A minibinder for a Microbacteriaceae sensor histidine kinase

The binder covers a face of the β-sheet of a Microbacteriaceae sensor histidine kinase, along with a neighbouring helix and the N-terminal stretch of the chain. All structures and effects described here come from computational prediction and assessment of the interface, not from measurement.

Target sequence: SSALRFIRELAPPSLDAWLAAPLGRLSAQWRREGLRIDVAVPPLESPLPMDVQTALLRIAQGAVANVAQHADASVVEIGLAVTAAHATLTVRDDGMGFDPARVGADASASDSFGLRAMAQRVEQLGGSLDVDSAPGRGTTITAILEVEP

Starting binder: GLYLYRIIPDENGNVRVEKLFELDSSKLFREAANVAFQIWAALSRGDISPLEKDYSPELLRAVIEVLRNMFSSDFAKEVVKKLEEKLKEVESQ

The two are predicted to dock like this:
């Protein structure tokens, strides 16, 4: 039970991609509550901009908190993909799901799921947030952020 | 070289890094890792378009190897099975 990661052996891992450690700590925190969180971060050739890294971490934290509070899930999988132009964070769970149209239309429910805060954070960085969910099946949250300055 | 590591949190929230697998430092495995994440992410949201793309058999084998080591959920195993079926189709041509 752990996050898998590619690390280039050229120098001590100052790099141990800065997201891997805090995502690992998030995983440890929730494992004690019976929720398994698996994290996969690819090797990065250069650091992501700090504001992008911070946003990705906060989105992951919010998504995991939603799963812990609402989903009745046993597993969460967190993956990061990075291209020259974009960083894509995907958080998938095997829980109960919800109806995004109903939750999005109800401001109180949307606030409870932290959707507005996640969307605002992503939009401030010129990105997009996608939620794929339905009652009776798990939820996948995908945040795409621009990485160019 | 390039290594595949597992990040293992302990009960106090500290992390240790366990080397699982030494990868060739070739461009192939770096590309395979990114492709594996992209395929897993797309299928997680019901997007099957990555399964319709053309991959070389060499890349597809590397992607499958990475995916087997990425996640162990039933969904992740299903993703691997779909890619194994695609590899079989590609190699039969």
């Amino acid at each position: 039970s752990s996050a898998l990661r590619f690390i280039r052996e050229l120098a001590p891992p100052s790099l141990d991609a800065w997201l891997a450690a805090p995502l690992g700590r998030l995983s440890a925190q929730w494992r004690r509550e019976g929720l398994r969180i698996d994290v996969a971060v690819p090797p990065l050739e250069s650091p992501l901009p700090m504001d992008v890294q911070t946003a990705l971490l906060r989105i992951a934290q919010g998504a995991v908190a939603n799963v812990a509070q609402h989903a009745d899930a046993s597993v969460v999988e967190i993956g990061l993909a990075v291209t020259a132009a974009h960083a894509t964070l995907t958080v998938r769970d095997d829980g109960m799901g919800f109806d995004p149209a109903r939750v999005g239309a109800d401001a109180s429910a949307s606030d409870s799921f932290g959707l507005r805060a996640m969307a605002q954070r992503v939009e401030q960085l010129g990105g997009s947030l996608d939620v794929d969910s339905a009652p009776g099946r798990g939820t996948t949250i995908t945040a795409i952020l621009e990485v160019e300055p | 070289g390039l290594y595949l590591y597992r990040i293992i949190p302990d009960e106090n929230g500290n992390v240790r890094v366990e080397k699982l697998f030494e990868l060739d430092s070739s461009k192939l495995f770096r590309e395979a890792a990114n492709v594996a994440f992209q395929i897993w992410a797309a299928l997680s949201r019901g997007d099957i378009s990555p399964l319709e793309k053309d991959y070389s058999p060499e890349l597809l084998r590397a992607v499958i190897e990475v995916l087997r080591n990425m996640f162990s959920s039933d969904f992740a195993k299903e993703v691997v099975k779909k890619l194994e079926e695609k590899l079989k189709e590609v190699e039969s041509q």

Initially, the binder's first helix sets Phe37 and Trp40 against the sheet, with its loop residue Phe71 alongside. Each round modifies the incumbent, the best design so far.

Round 1 combines F37I and N69H, and predicted affinity goes up sharply. Ile37 keeps the phenylalanine's contacts with target Ala40, Val41, Pro42 and Ala81 and adds Gly79 and Leu80, suggesting that a compact branched chain fits this patch more closely. Position 69, in the third helix, merely trades a glancing contact with target Leu4 for one with Arg5. Binder Ile7 also gains a backbone hydrogen bond to target Leu4. Neither substitution is isolated, and both carry forward.

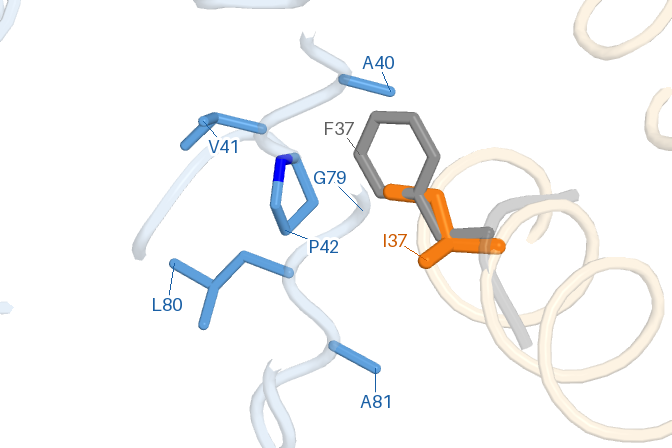
F37I beside target Ala40, Pro42, Gly79 and Ala81, with the old side chain gray, the new one orange and target residues blue. The close-ups each come from a single predicted structure, whose polar contacts are dashed; the description keeps to bonds found in a majority of the models.

Round 2 pairs L4M with R30P, which basically leaves modelled binding as it was. First-strand Leu4 contacts target Arg5 and Ile7, whereas Met4 only grazes Val39. In the first helix, Pro30 gives up arginine's salt bridge to target Glu9. The binder shifts and loses backbone bonds to target Phe6 and Arg8. The contacts don't explain why this costs so little. The incumbent stays.

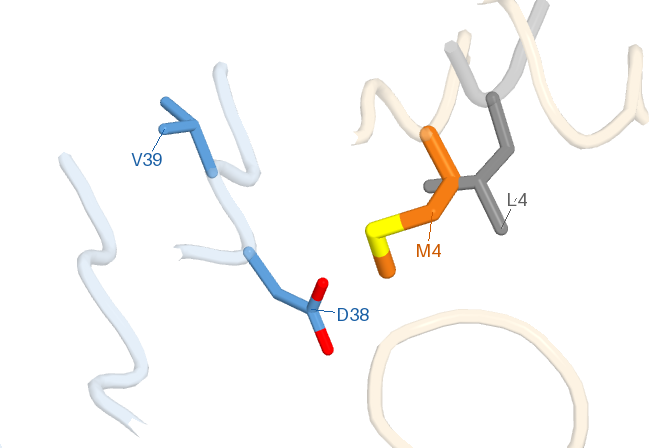
L4M near target Asp38 and Val39, with the old binder superposed on the variant.

In round 3, R30K with F71M is expected to weaken the complex. Lys30 loses the salt bridge to target Glu9. Phe71 spans target Asp38, Val39, Ala40 and Glu77, but methionine retains only Glu77, perhaps for want of a broad, flat ring. Either loss could matter, and neither substitution is kept.

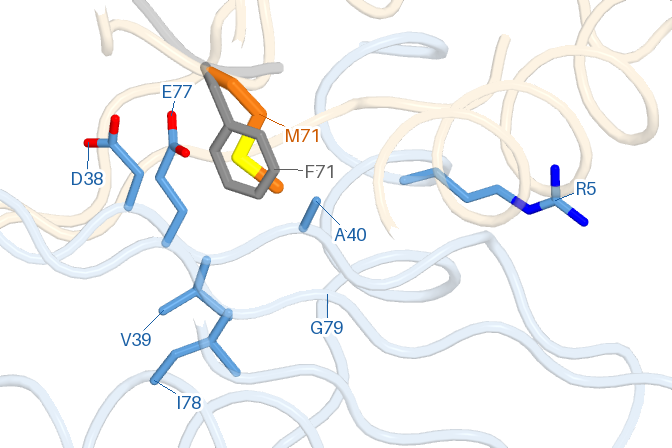
F71M with target Asp38, Val39, Ala40 and Glu77.

Round 4 tries R45Y, and predicted affinity goes down. First-helix Arg45 only brushes target Asp132 and Thr142, while tyrosine rests against Asp132. Elsewhere, binder Ile7 loses target Leu4 and Ala20, and binder Arg30 loses its salt bridge. These distant losses may outweigh the local gain, and Arg45 stays.

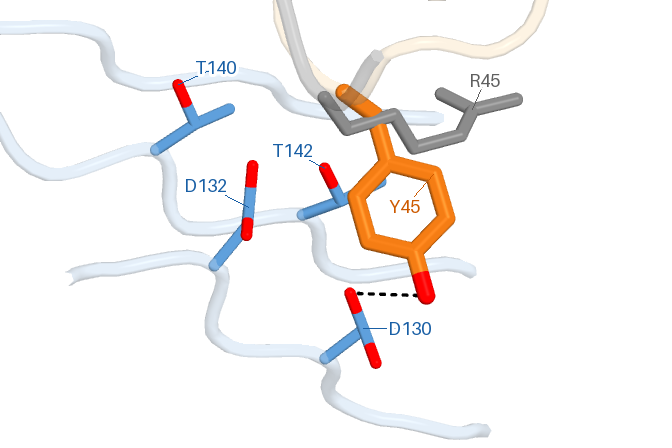
R45Y among target Asp130, Asp132, Thr140 and Thr142.

What Q38F and W40I do in round 5 is greatly reduce computed binding. In the incumbent's first helix, Gln38 hardly reaches target Ala81 and Thr83, but Trp40 hydrogen-bonds to target Glu77 and covers Ile78, Gly79, Thr90 and Arg92. The variant cannot be placed reliably and is dropped. Isoleucine has neither the indole's area nor its NH donor, a plausible cause, though Q38F may contribute.

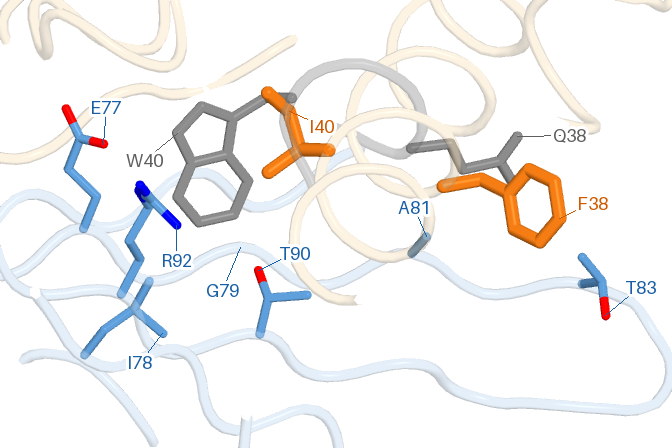
W40I and Q38F near target Glu77, Gly79, Ala81, Thr90 and Arg92.

Round 6 brings N34M with F71M, which is expected to weaken the complex severely. First-helix Met34 keeps target Pro42 and contacts Ala81 and Val82, but cannot make asparagine's hydrogen bond to the Val82 backbone. Met71 again holds only target Glu77. The added nonpolar contact apparently cannot repay these losses, and both substitutions are discarded.

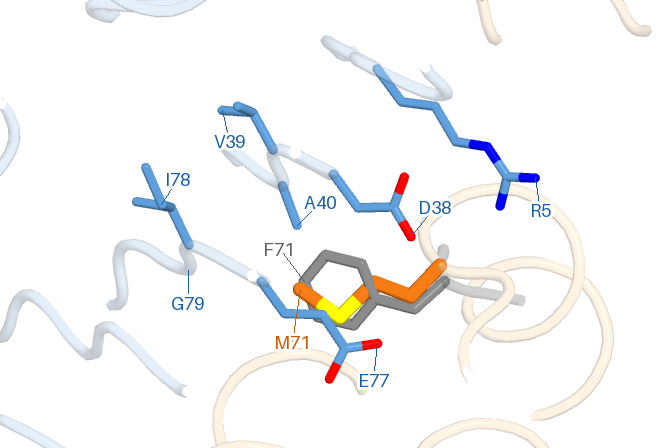
F71M beside target Asp38, Ala40, Glu77 and Ile78.

For the L23W and S44Q variant of round 7, predicted affinity falls. Loop residue Leu23 skims target Ile7, while tryptophan finds no lasting partner. First-helix Ser44 already contacts target Arg92 and Thr140, and glutamine hydrogen-bonds to both. However, the binder shifts, its first strand losing backbone bonds to target Phe6 and Arg8 while gaining one to Val39. The cause is hard to assign, and the incumbent stands.

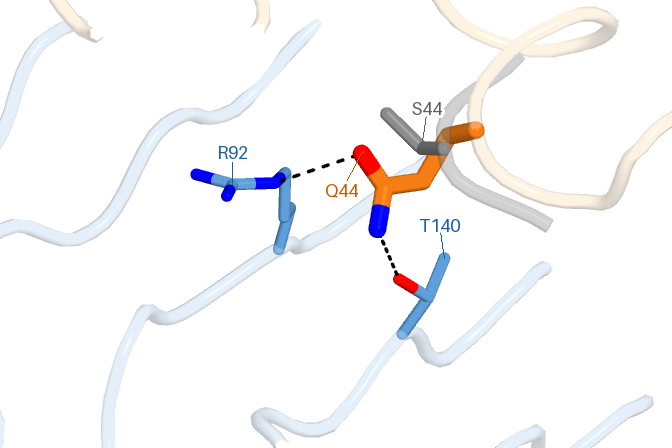
S44Q with target Arg92 and Thr140.

In round 8, Y5P and V17I cut modelled binding drastically. Binder Tyr5 pairs its backbone with target Phe6 and leans on Arg8, while second-strand Val17 has no consistent contact. No dependable placement emerges, and the pair is rejected. Proline lacks an amide hydrogen and probably disrupts strand pairing, although V17I is not tested alone.

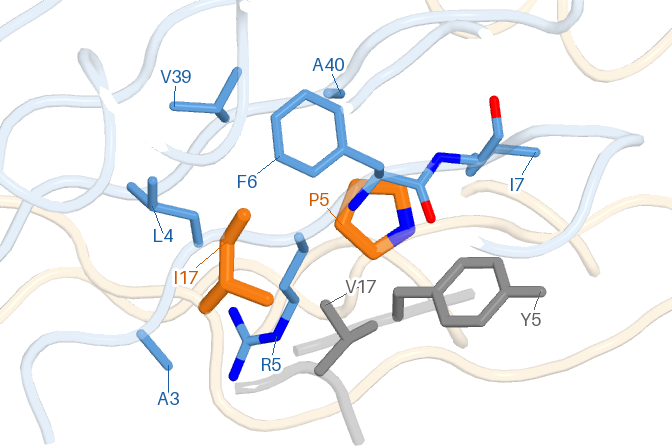
Y5P and V17I overlaid on the earlier design's pose, near target Leu4, Arg5, Phe6 and Ile7.

Round 9 makes I37E and Q38L, and the complex is expected to be much weaker. Glu37 retains only target Leu80 and Ala81 from isoleucine's patch, while Leu38 settles against Ala81, which glutamine only brushed. A carboxylate on this nonpolar surface is the likelier problem, since it must shed water without a compensating charge. Neither substitution survives.

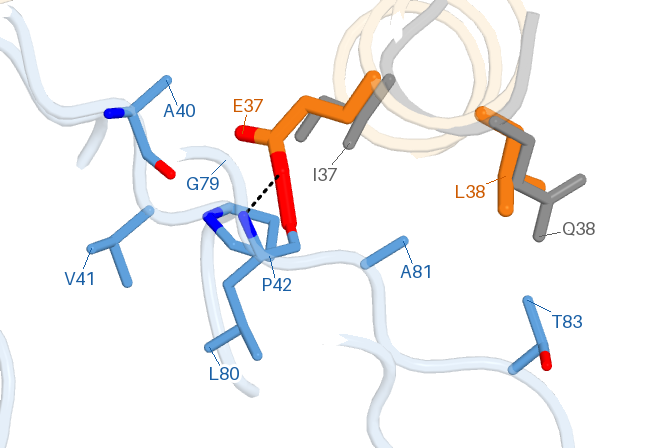
I37E and Q38L with target Ala40, Pro42, Leu80 and Ala81.

With L4I in round 10, predicted affinity stays about the same. Ile4 leaves target Arg5 and Ile7 and just reaches Val39. The binder repositions, with its Tyr3 and Tyr5 exchanging backbone partners from target Arg8 and Phe6 to Val41 and Val39. One strand pairing seems roughly to replace the other, and the incumbent remains.

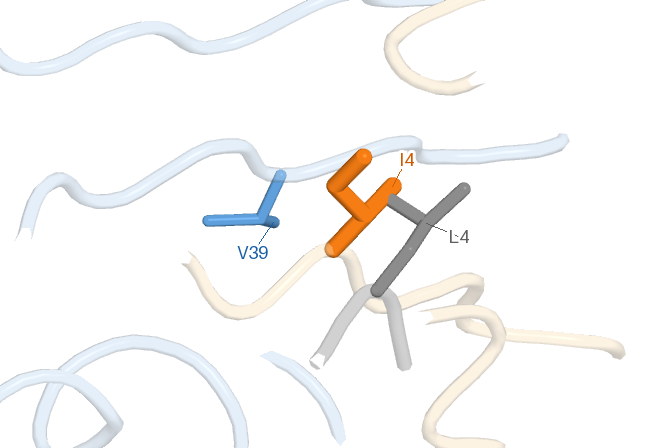
L4I near target Val39, with the old binder superposed on the variant.

The computed effect of R30K with F71L in round 11 is to reduce binding. This time Lys30 forms salt bridges to both target Glu9 and Glu45. Leu71 keeps target Asp38, Ala40 and Glu77 but loses Val39, and binder Trp40 loses target Arg92. With the charge pairing preserved, suspicion falls on the missing aromatic ring. The pair is set aside.

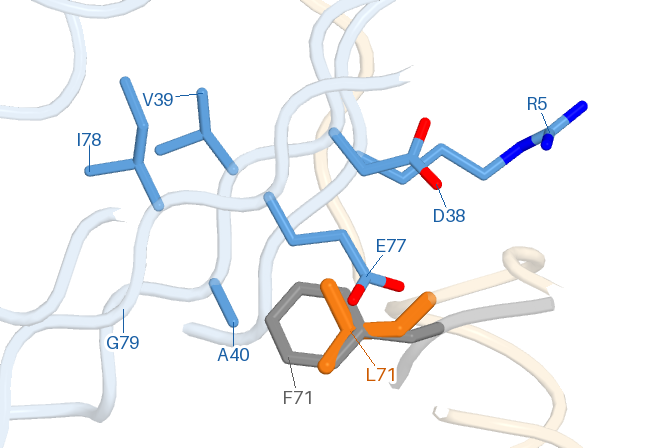
F71L with target Asp38, Val39, Ala40 and Glu77.

In round 12, F71P is expected to weaken the complex greatly. Where Phe71 lay across the target's Asp38 and Glu77 strands, the proline variant has no trustworthy bound arrangement. Removing the aromatic ring and constraining the loop could both contribute. Phe71 stays.

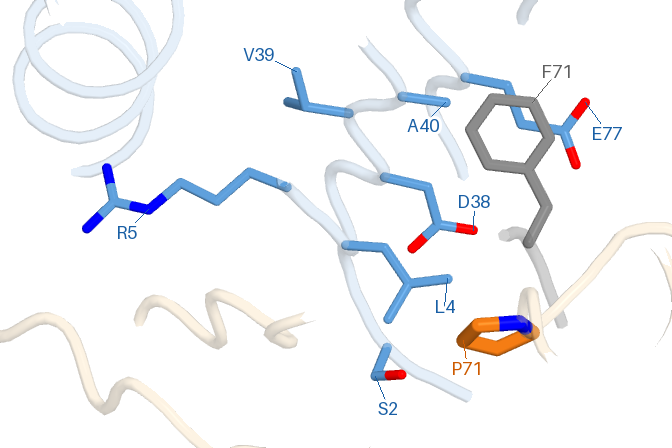
F71P near target Asp38, Val39, Ala40 and Glu77.

Round 13 tries E22V, and predicted affinity goes up. Second-strand Glu22 has no stable partner, whereas valine meets target Leu4 and Phe6. The binder shifts, its Tyr3 pairing with target Val41 instead of Arg8 and its Leu4 reaching target Ala40. A similar shift brought no gain in round 10, so the benefit plausibly comes from placing a nonpolar, strand-favouring residue against hydrophobic side chains. E22V joins the incumbent.

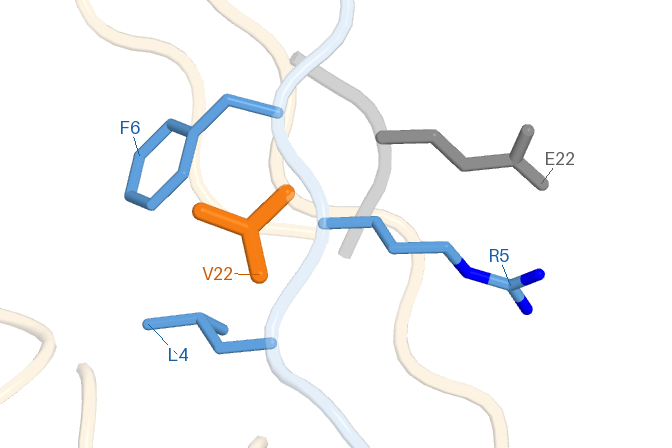
E22V with target Leu4, Arg5 and Phe6.

What F71R does in round 14 is sharply reduce modelled binding. The incumbent's Phe71 now contacts target Asp38, Ala40, Glu77 and Ile78. Despite those acidic neighbours, arginine yields no reliable complex, suggesting that the site rewards ring packing over complementary charge. It is not retained.

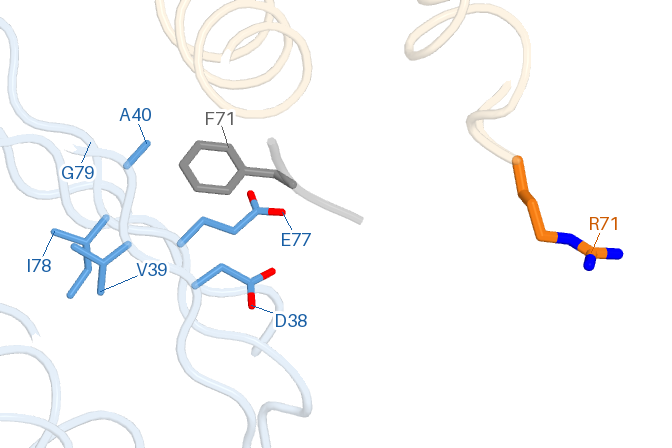
F71R overlaid on the earlier design's pose, near target Asp38, Ala40, Glu77 and Ile78.

In round 15, L4F is expected to strengthen the complex. Binder Leu4 touches target Phe6 and Ala40, and phenylalanine keeps only Ala40, so local contacts don't explain the gain. Elsewhere, binder Asp10 gains a backbone bond to target Arg32 and binder Phe21 meets target Glu9, although Val22 loses target Leu4. The strands may simply seat better overall. L4F carries forward.

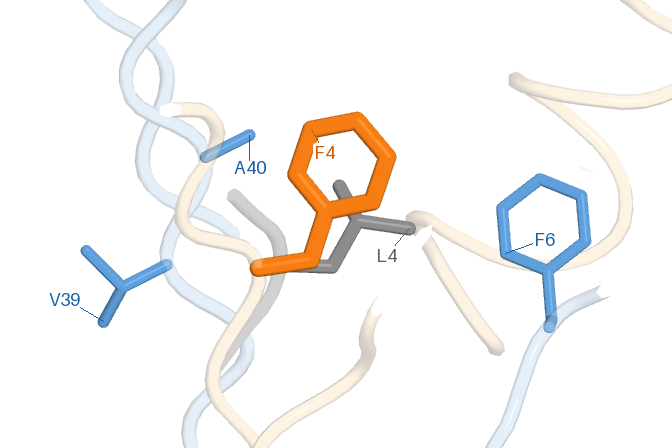
L4F with target Phe6, Val39 and Ala40.

Round 16 introduces L20P, and predicted affinity goes down. Second-strand Leu20 lies against target Phe6 and Arg8, while proline holds neither, and the backbone bond from binder Asp10 to target Arg32 disappears. Proline probably distorts the strand as well as removing packing surface. Leu20 stays.

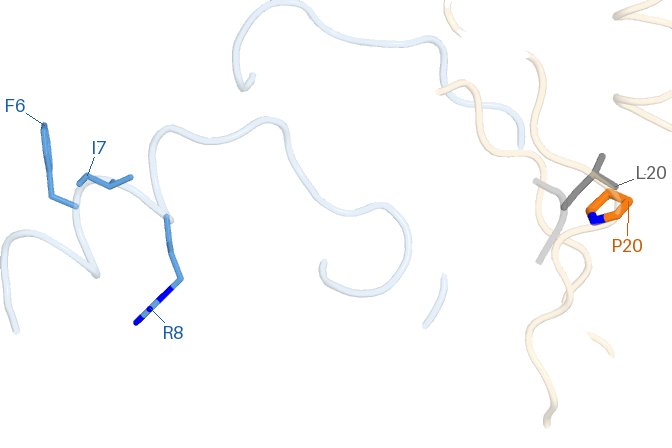
L20P near target Phe6, Ile7 and Arg8.

The best design overall carries L4F, E22V, F37I and N69H. Its interface is modelled with confidence, and it is predicted to bind far better than the starting binder.

Final sequence: GLYFYRIIPDENGNVRVEKLFVLDSSKLFREAANVAIQIWAALSRGDISPLEKDYSPELLRAVIEVLRHMFSSDFAKEVVKKLEEKLKEVESQ

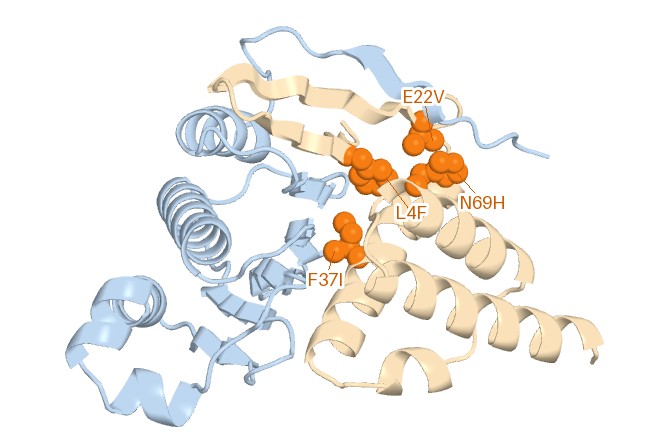
The final complex, with the target pale blue, the binder pale orange and side chains that differ from the start as orange spheres.

The predictions favor a binder that combines strand pairing with close packing on the sheet. Binder Tyr3, Tyr5 and Ile7 make backbone bonds to target Val41, Val39 and Ile37, while the second strand pairs with the target's N-terminal stretch. Along these binder strands, the preferred side chains are phenylalanine at 4 and nonpolar Leu20 and Val22, the latter two against target Phe6.

On the sheet, the models favor a compact hydrophobic residue at binder position 37, tryptophan at 40 to hydrogen-bond with target Glu77, and phenylalanine at 71, though the evidence for 37 and 40 comes from paired substitutions. They argue against proline in the pairing strands, a negative charge at 37, tyrosine at 45, and exchanging the Phe71 ring for an aliphatic or charged side chain.